The target is an SMI1/KNR4 family protein from Streptomyces.

Target sequence: MMADMTADRAELHELLRRAGLELVGTGRVFDARPPMTAWRPVIAASTEPTLAVPDDHADLVAELNRQWHRLAVEHGVFDADGEFLISVGNQGCACWTRVRLGEQWDLAGHLGPRPGQPEFVTMSPEGESVLGLTCEEYEVWFVAVAPFGEWPEAWARGWAAERPEEREAGWDTVLRRKKGSARHP

Starting binder: MSRRRKNKKLTPEEREEYEKAVQELIDAFKEYGLEEYLHLVAPIPVNSIRKFELYLNAAENYFKYLLEQ

Computed backbone of the complex, before any changes:
């Protein structure tokens, strides 16, 4: 039983409700496409955004919410019941949560360190589409990956083969064991 | 009106610190016999501390999940 994640999950659920999301279910975190597989194409240095909104846009939060919803519809993030999976960055539980939009929702105002600085990824319930929002220096990036394929060993091997120096360096360091994972609280 | 570009290239010291953090994660997977899952956590280059923290947060949560199986 994952009792040590119960408080973190409750905290995440309260955040999601505050953003106007209705919780449909809380499954186990694992599946063939855990949240980190969706985060990777969103945050990699090689990523190119599908859309970029300047962070000085008038009515920034409203524009971010409007564009998220438009792209989510366009890329098939919602299923027939309007349900989708969401993972919020830098939470104690970054698991998939199955949700539906409530009547008064505001993802860009709540799902990040401050309004207008969203950090979250969404995935269609069957794992075929990803839409992530992340902040850059001067703009908010929207990254859509549809269709979202399996995260195969072949992709990981291809990545390693294309960047031998980074592959060697990237596999040499692990933060978890560093001072008991003492990241800034 | 000028737009300030926050050029957040990692310093050599920050890059070294985050590369060590990635290695510690890799070593943890190997120590606990989870090498078959390394492809899911394959290291990626990132261009800012914030992106590195997002990556590590997701990967650490997955590691904890795998340990509980």
């Amino acid at each position: 039983m994952m009792a040590d994640m119960t408080a973190d999950r409750a905290e995440l659920h309260e955040l999601l409700r505050r953003a106007g999301l209705e919780l449909v279910g809380t499954g186990r975190v694992f599946d063939a496409r855990p949240p980190m597989t969706a985060w990777r194409p969103v945050i990699a240095a090689s990523t190119e955004p599908t859309l970029a909104v300047p962070d000085d846009h008038a009515d920034l939060v409203a524009e971010l919410n409007r564009q998220w919803h438009r792209l989510a519809v366009e890329h098939g993030v919602f299923d027939a019941d309007g349900e989708f999976l969401i993972s919020v960055g830098n939470q104690g539980c970054a698991c998939w949560t199955r949700v539906r939009l409530g009547e008064q929702w505001d993802l860009a105002g709540h799902l990040g360190p401050r309004p207008g600085q969203p950090e979250f990824v969404t995935m269609s319930p069957e794992g075929e589409s990803v839409l992530g929002l992340t902040c850059e220096e001067y703009e908010v990036w929207f990254v859509a990956v549809a269709p979202f394929g399996e995260w195969p060993e072949a992709w990981a091997r291809g990545w390693a083969a294309e960047r031998p120096e980074e592959r060697e360096a990237g596999w040499d360091t692990v933060l978890r064991r560093k001072k008991g994972s003492a990241r800034h609280p | 009106m000028s737009r300030r570009r926050k050029n957040k290239k990692l310093t050599p010291e920050e890059r070294e610190e985050y590369e060590k953090a990635v290695q510690e994660l890799i070593d943890a997977f190997k120590e606990y016999g989870l090498e078959e899952y390394l492809h899911l956590v394959a290291p990626i280059p990132v261009n800012s501390i914030r992106k590195f923290e997002l990556y590590l947060n997701a990967a650490e949560n997955y590691f904890k999940y795998l340990l509980e199986q």

Every structure and binding outcome here is a computer prediction, not a measurement.

## Variant 1

For E16Q, E19D and P43Q, the predicted verdict on binding is unfavorable. The binder's P43, in the loop after helix 2, rests against target W171, whereas glutamine only grazes target R40 and W159. Neither helix 1 position holds a contact before or after. Proline stiffens a loop and stacks well on aromatic rings, so its loss is the likeliest cause. The starting design remains the current lead.

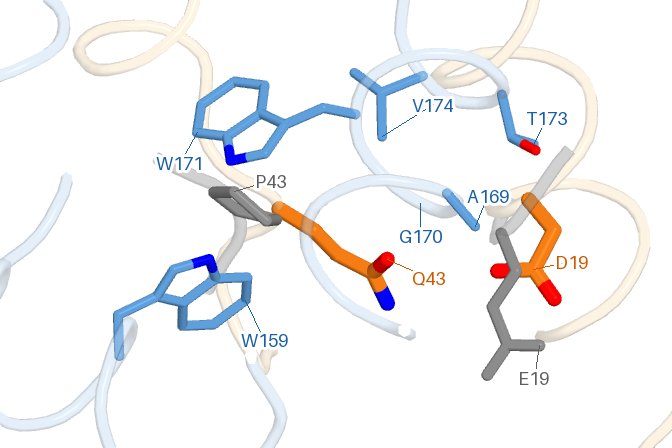
P43Q and E19D near target W159 and W171, with old side chains gray, new ones orange and target residues blue. The close-ups each come from a single predicted structure, whose polar contacts are dashed; the text counts only contacts that most of the models share.

## Variant 2

The variant with R15K, E24L and P43V is predicted to lose strength against the current lead. Binder positions 15 and 24 stay clear of the target, while V43 gives up target W171 and just brushes W159. Valine is nonpolar, which suggests that proline's shape matters as well as its greasiness.

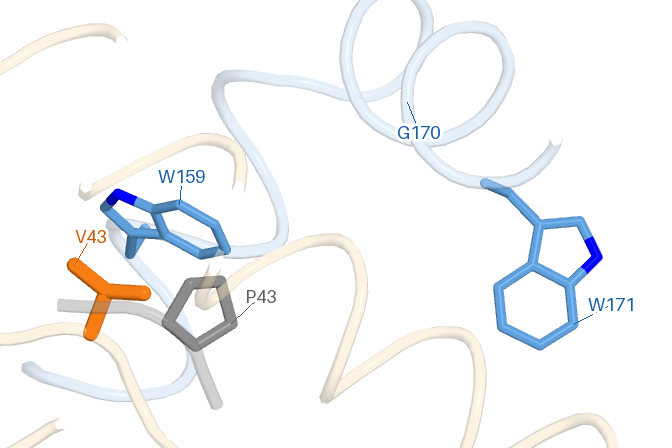
P43V near target W159, G170 and W171.

## Variant 3

If the binder takes on L25D, L54K and N61D, its engagement will likely be severely impaired. No reliable complex emerges. In the lead, L54 on helix 3 nestles among target W39, I43, G89 and E119, and N61 touches target A94. Burying charge there could be costly, but D25 might also destabilize helix 1, so the blame is unresolved.

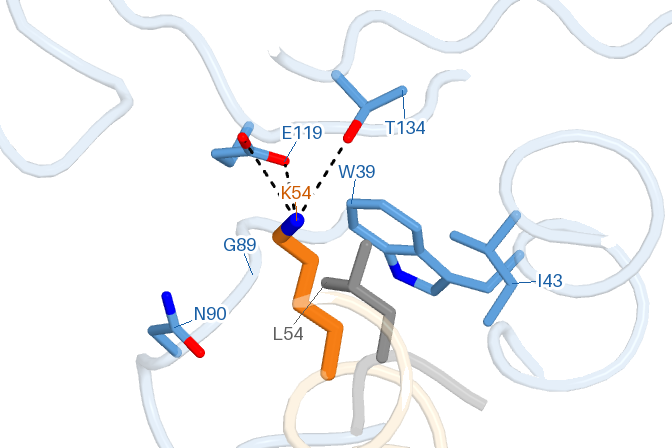
L54K beside target W39, I43, G89 and E119.

## Variant 4

My guess is that K51E with Y55F greatly weakens binding. The model cannot place this binder with confidence. The lead's K51, on helix 3, lies against target I43, hydrogen bonds to T134 and the C135 backbone, and forms a salt bridge with E136. Glutamate would face that acid with a like charge. This seems more disruptive than removing the hydroxyl from binder Y55, which only skims target I43.

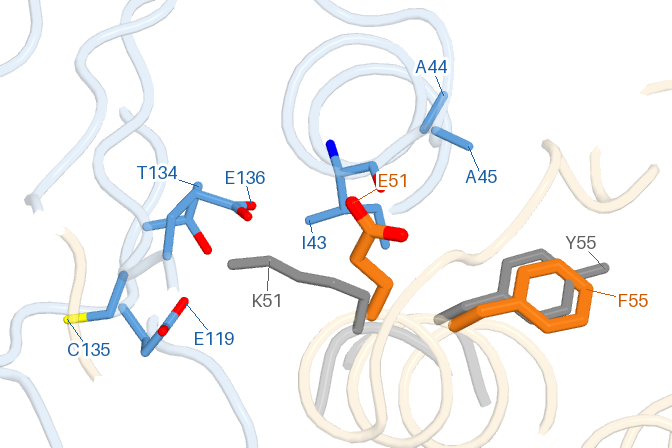
K51E and Y55F, laid onto the earlier design's pose, near target I43, T134 and E136.

## Variant 5

Looking at K6I and E31S, the predicted verdict is neutral. In the binder's N-terminal loop, K6 touches target E137 and Y138, and isoleucine lets both go. Position 31 has no lasting partner either way. The binder resettles and its Y65 hydrogen bonds to target D31, so the K6 contacts look dispensable or easily offset. The lead is unchanged.

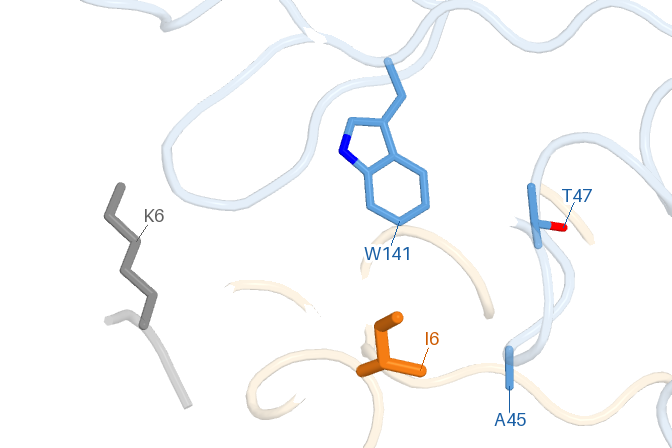
K6I near target A45, T47 and W141, with the old binder laid onto the new pose.

## Variant 6

The L25I and I26M variant is expected to keep about the strength of the current lead. On helix 1, methionine leans on target W171 as isoleucine did, one nonpolar side chain standing in for another. Binder position 25 stays out of contact. Binder A42 adds a backbone hydrogen bond to target R40 without evident benefit, and neither mutation is kept.

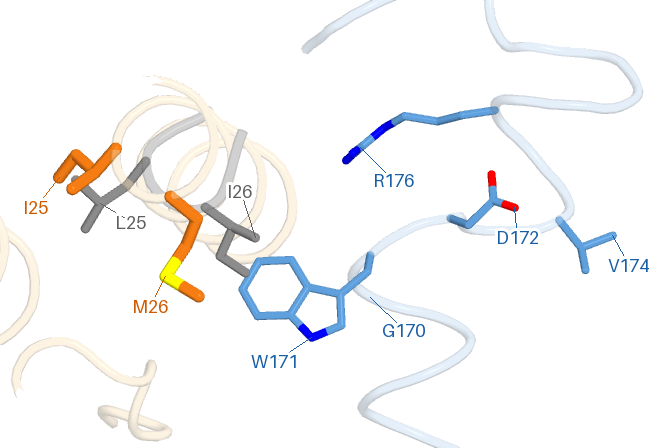
I26M and L25I near target W171 and V174.

## Variant 7

With A21V, Y55H and E60D, engagement will likely be impaired. Histidine at binder position 55 only grazes target R40 and I43, and the other mutated sites make no lasting contact. As the binder moves, its N57 loses hydrogen bonds to the backbone of target N90 and Q91. New contacts from binder R50 apparently fail to compensate.

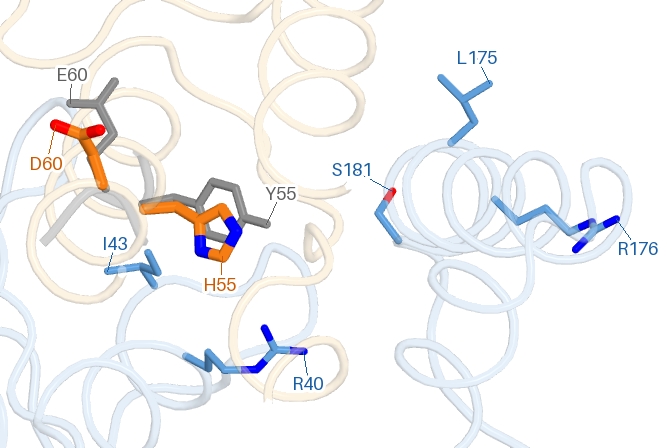
Y55H and E60D, with target R40, I43 and L175.

## Variant 8

I expect I26K, F63L and Y65E to strengthen binding. Binder position 26 leaves target W171, and the lysine lies along W159 and forms a salt bridge with E162. Its long carbon chain suits a ring, and its charged tip suits an acid.

On helix 3, position 65 trades target V29 for M5, F30 and C95, while position 63 stays off the interface. Binder L38 and H39 also pick up target A160 and A156. No single mutation can claim the gain, and all three enter the new lead.

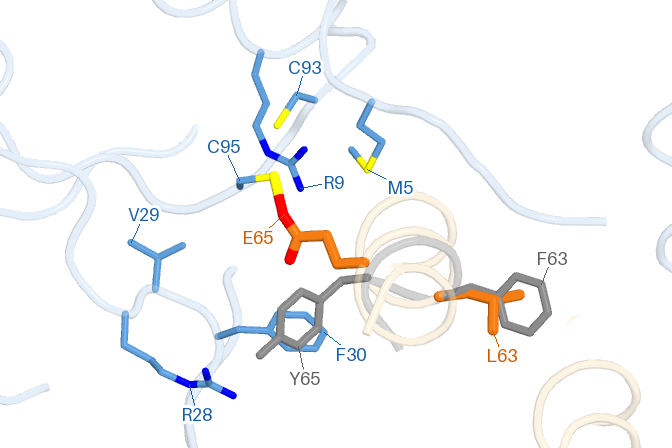
Y65E and F63L near target M5, V29, F30 and C95.

## Variant 9

For L54S and N57T, the predicted verdict is strongly unfavorable. No trustworthy binding arrangement is found. Serine is probably too small and polar to replace binder L54 against target W39, and threonine may not reach the backbone around target Q91 as asparagine does. Both leucine replacements have fared badly, though each had company.

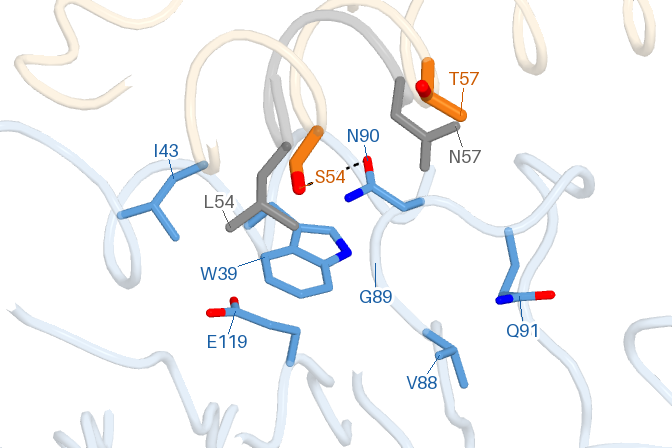
L54S and N57T beside target W39, I43, N90 and Q91.

## Variant 10

The variant carrying N47Y and Y55F is predicted to gain strength over the current lead. In the loop before helix 3, tyrosine keeps asparagine's contact with target A45 and adds a hydrogen bond to E136. Binder Y55 hardly met the target, but phenylalanine settles against M36 and R40, plausibly because a ring without a hydroxyl is easier to bury.

Binder R5 also gains hydrogen bonds to the backbone of target V42 and A44, while binder K51 loses its salt bridge with E136. Both mutations join the lead. Since Y55F fits here, K51E looks more responsible for variant 4.

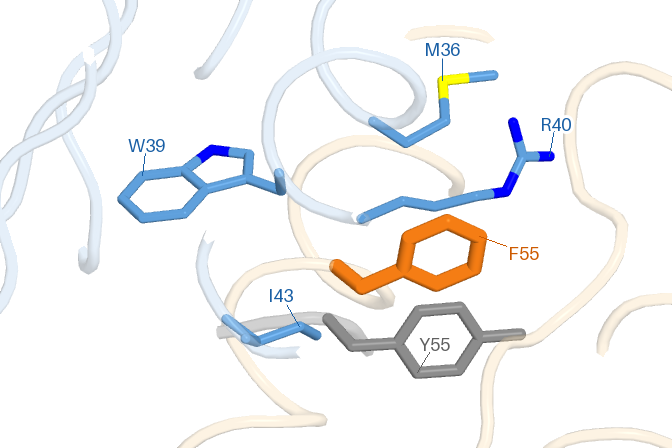
Y55F beside target M36, W39, R40 and I43.

## Variant 11

If the binder takes on K9P and E65Y, its engagement will likely suffer. Tyrosine at 65 touches target C95 just as glutamate does, and binder position 9 has no partner either way. The contacts do not explain the drop, and the lead stands.

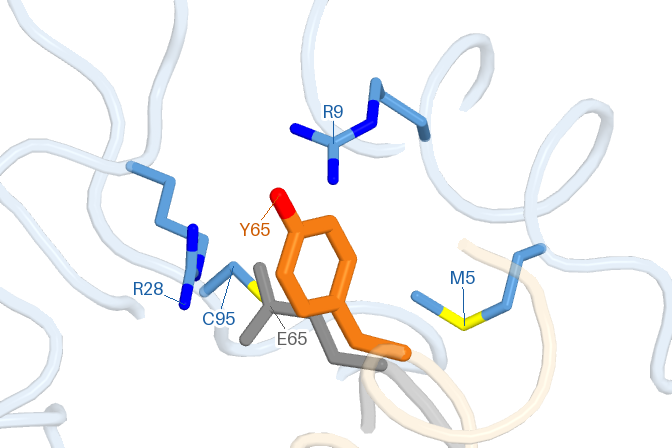
E65Y near target M5, R9, R28 and C95.

## Variant 12

My guess is that E19L, A58Q and K64R weaken binding sharply. Yet the new contacts look attractive. Binder L19 reaches target W171 and L175, and R64 keeps M5 while adding a salt bridge to D8 and a hydrogen bond to the G92 backbone.

On helix 3, however, A58 sits against target P35 and M36, and the longer glutamine moves to W39 and S87. Binder R5 also loses its hold on target V42 and I43. Crowding at position 58 may be displacing the binder.

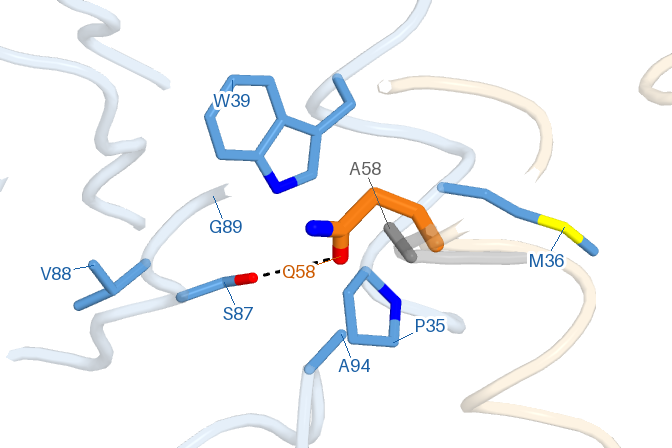
A58Q among target P35, M36, W39 and S87.

## Variant 13

Looking at L10I and A42E, the modelled verdict is strongly unfavorable. Binder A42, just after helix 2, tucks against target W155 and W159. Glutamate keeps the backbone hydrogen bond to target R40 but loses both rings, and binder R5 lets go of target V42, I43 and A44. Position 10 stays out of contact, so the likely problem is a larger, charged group in an aromatic niche.

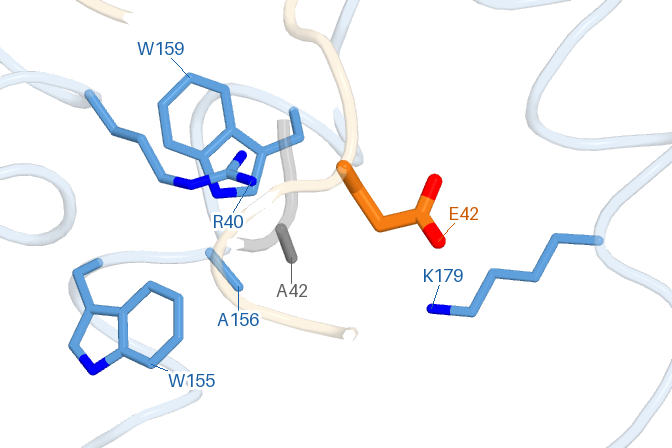
A42E beside target R40, W155 and W159.

## Variant 14

The N7K and A42E variant is predicted to lose much of the current lead's strength. Binder position 7 makes no lasting contact. E42 again leaves target W155 and W159, this time touching W171, and binder V22 and K26 lose W159 too. A similar result with a different companion mutation strengthens the case against glutamate here.

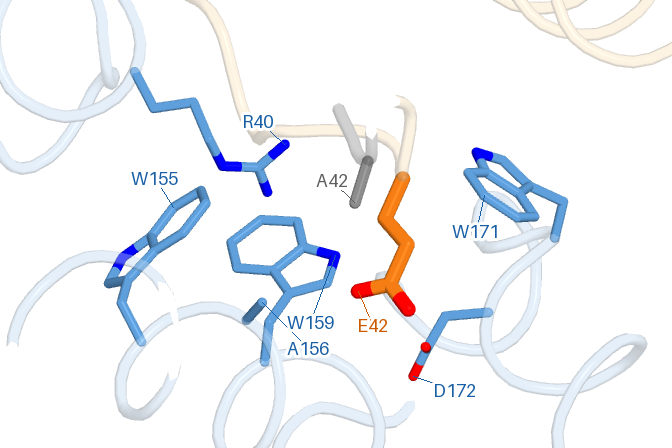
A42E with target R40, W155, W159 and W171.

## Variant 15

With K8R and A58Q, engagement will likely be badly impaired. Binder K8 only brushes target E137, so arginine has little to lose. Q58 keeps target M36 but swaps P35 for W39, and binder R5 again releases its backbone partners. Salt bridges from binder R50 and K51 to target E119 and E136 do not rescue the design.

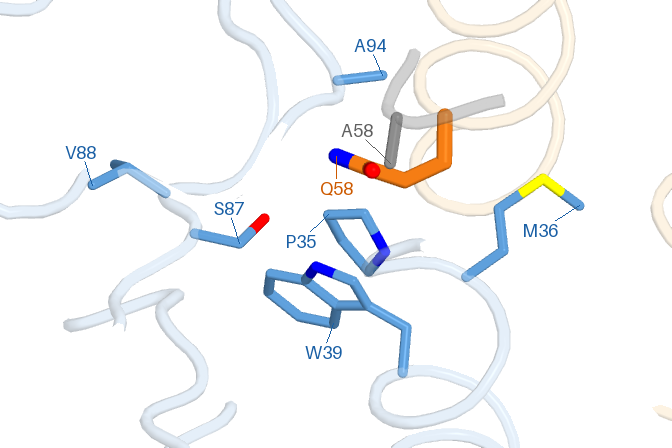
A58Q near target P35, M36 and W39.

## Variant 16

I expect H39W with F52W to weaken binding greatly. On binder helix 2, H39 makes a backbone hydrogen bond to target R40, which tryptophan exchanges for contact with A156 and W159. Binder position 52 loses its faint touch on target I43. Binder V22 also loses target W159, and V41 loses M36, suggesting that the added bulk disturbs its neighbors.

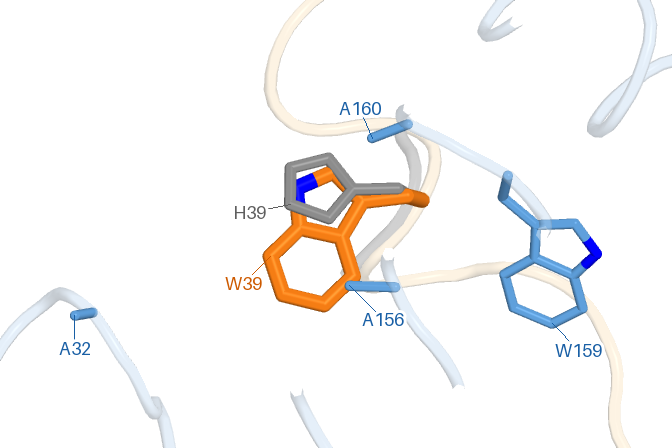
H39W near target A156, W159 and A160, with the old binder laid onto the new pose.

## Variant 17

For R3E, A58Q and K64R, the predicted verdict is strongly unfavorable. Binder position 3 loses marginal contacts with target E139 and W141, and R64 again reaches target D8 and G92. Q58 once more trades target P35 for W39, and binder R5 comes loose. A58Q is never tested alone, but it is the mutation shared with variants 12 and 15.

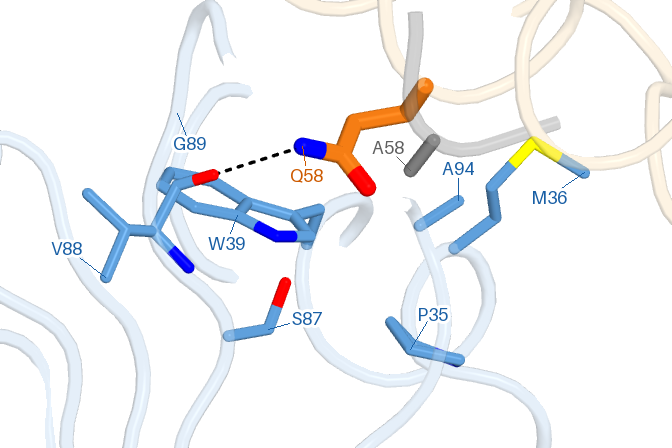
A58Q with target P35, M36, W39 and G89.

## What the predictions favor

The best design is variant 10, which carries I26K, N47Y, Y55F, F63L and Y65E. It is predicted to bind far better than the start, with a confidently modelled interface.

Final binder: MSRRRKNKKLTPEEREEYEKAVQELKDAFKEYGLEEYLHLVAPIPVYSIRKFELFLNAAENYLKELLEQ

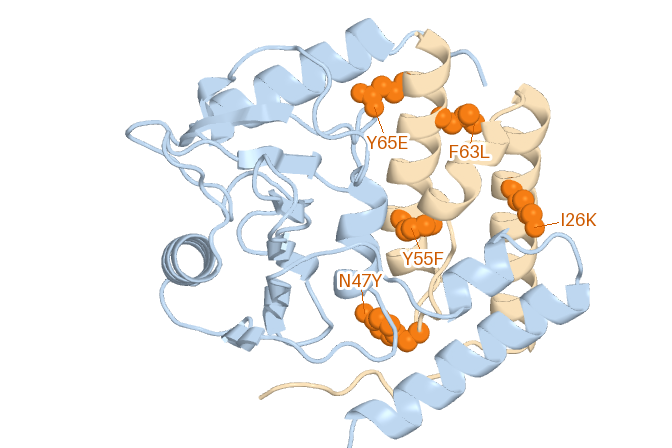
The final complex, with the target pale blue, the binder pale orange and side chains that differ from the start as orange spheres.

Along binder helix 3, the predictions favor a close nonpolar fit: leucine at 54 against target W39, phenylalanine at 55 against M36 and R40, and a small alanine at 58 against P35 and M36. Polar residues flank this patch. Binder K51 supplies a positive charge for target E119 and hydrogen bonds to T134 and C135, while binder N57 and N61 bond to the target backbone at Q91, G92 and A94.

From helix 2 into the following loop, binder H39, L40 and A42 hold target R40 through backbone hydrogen bonds. Compact alanine at 42 and proline at 43 suit target W155 and W159, with binder V22 and K26 also covering W159. Binder Y47 and R5 meet target E136, and R5 grips the nearby backbone. Glutamate at 65 is favored over tyrosine, for unclear reasons.

The predictions argue against acids at binder positions 42 and 51, glutamine at 58, polar residues at 54, replacing P43, and tryptophans at 39 and 52 together. These lessons are inferred from grouped mutations, but they share a theme: extra salt bridges do not appear to make up for disturbing the close fit against the target's M36 and tryptophans.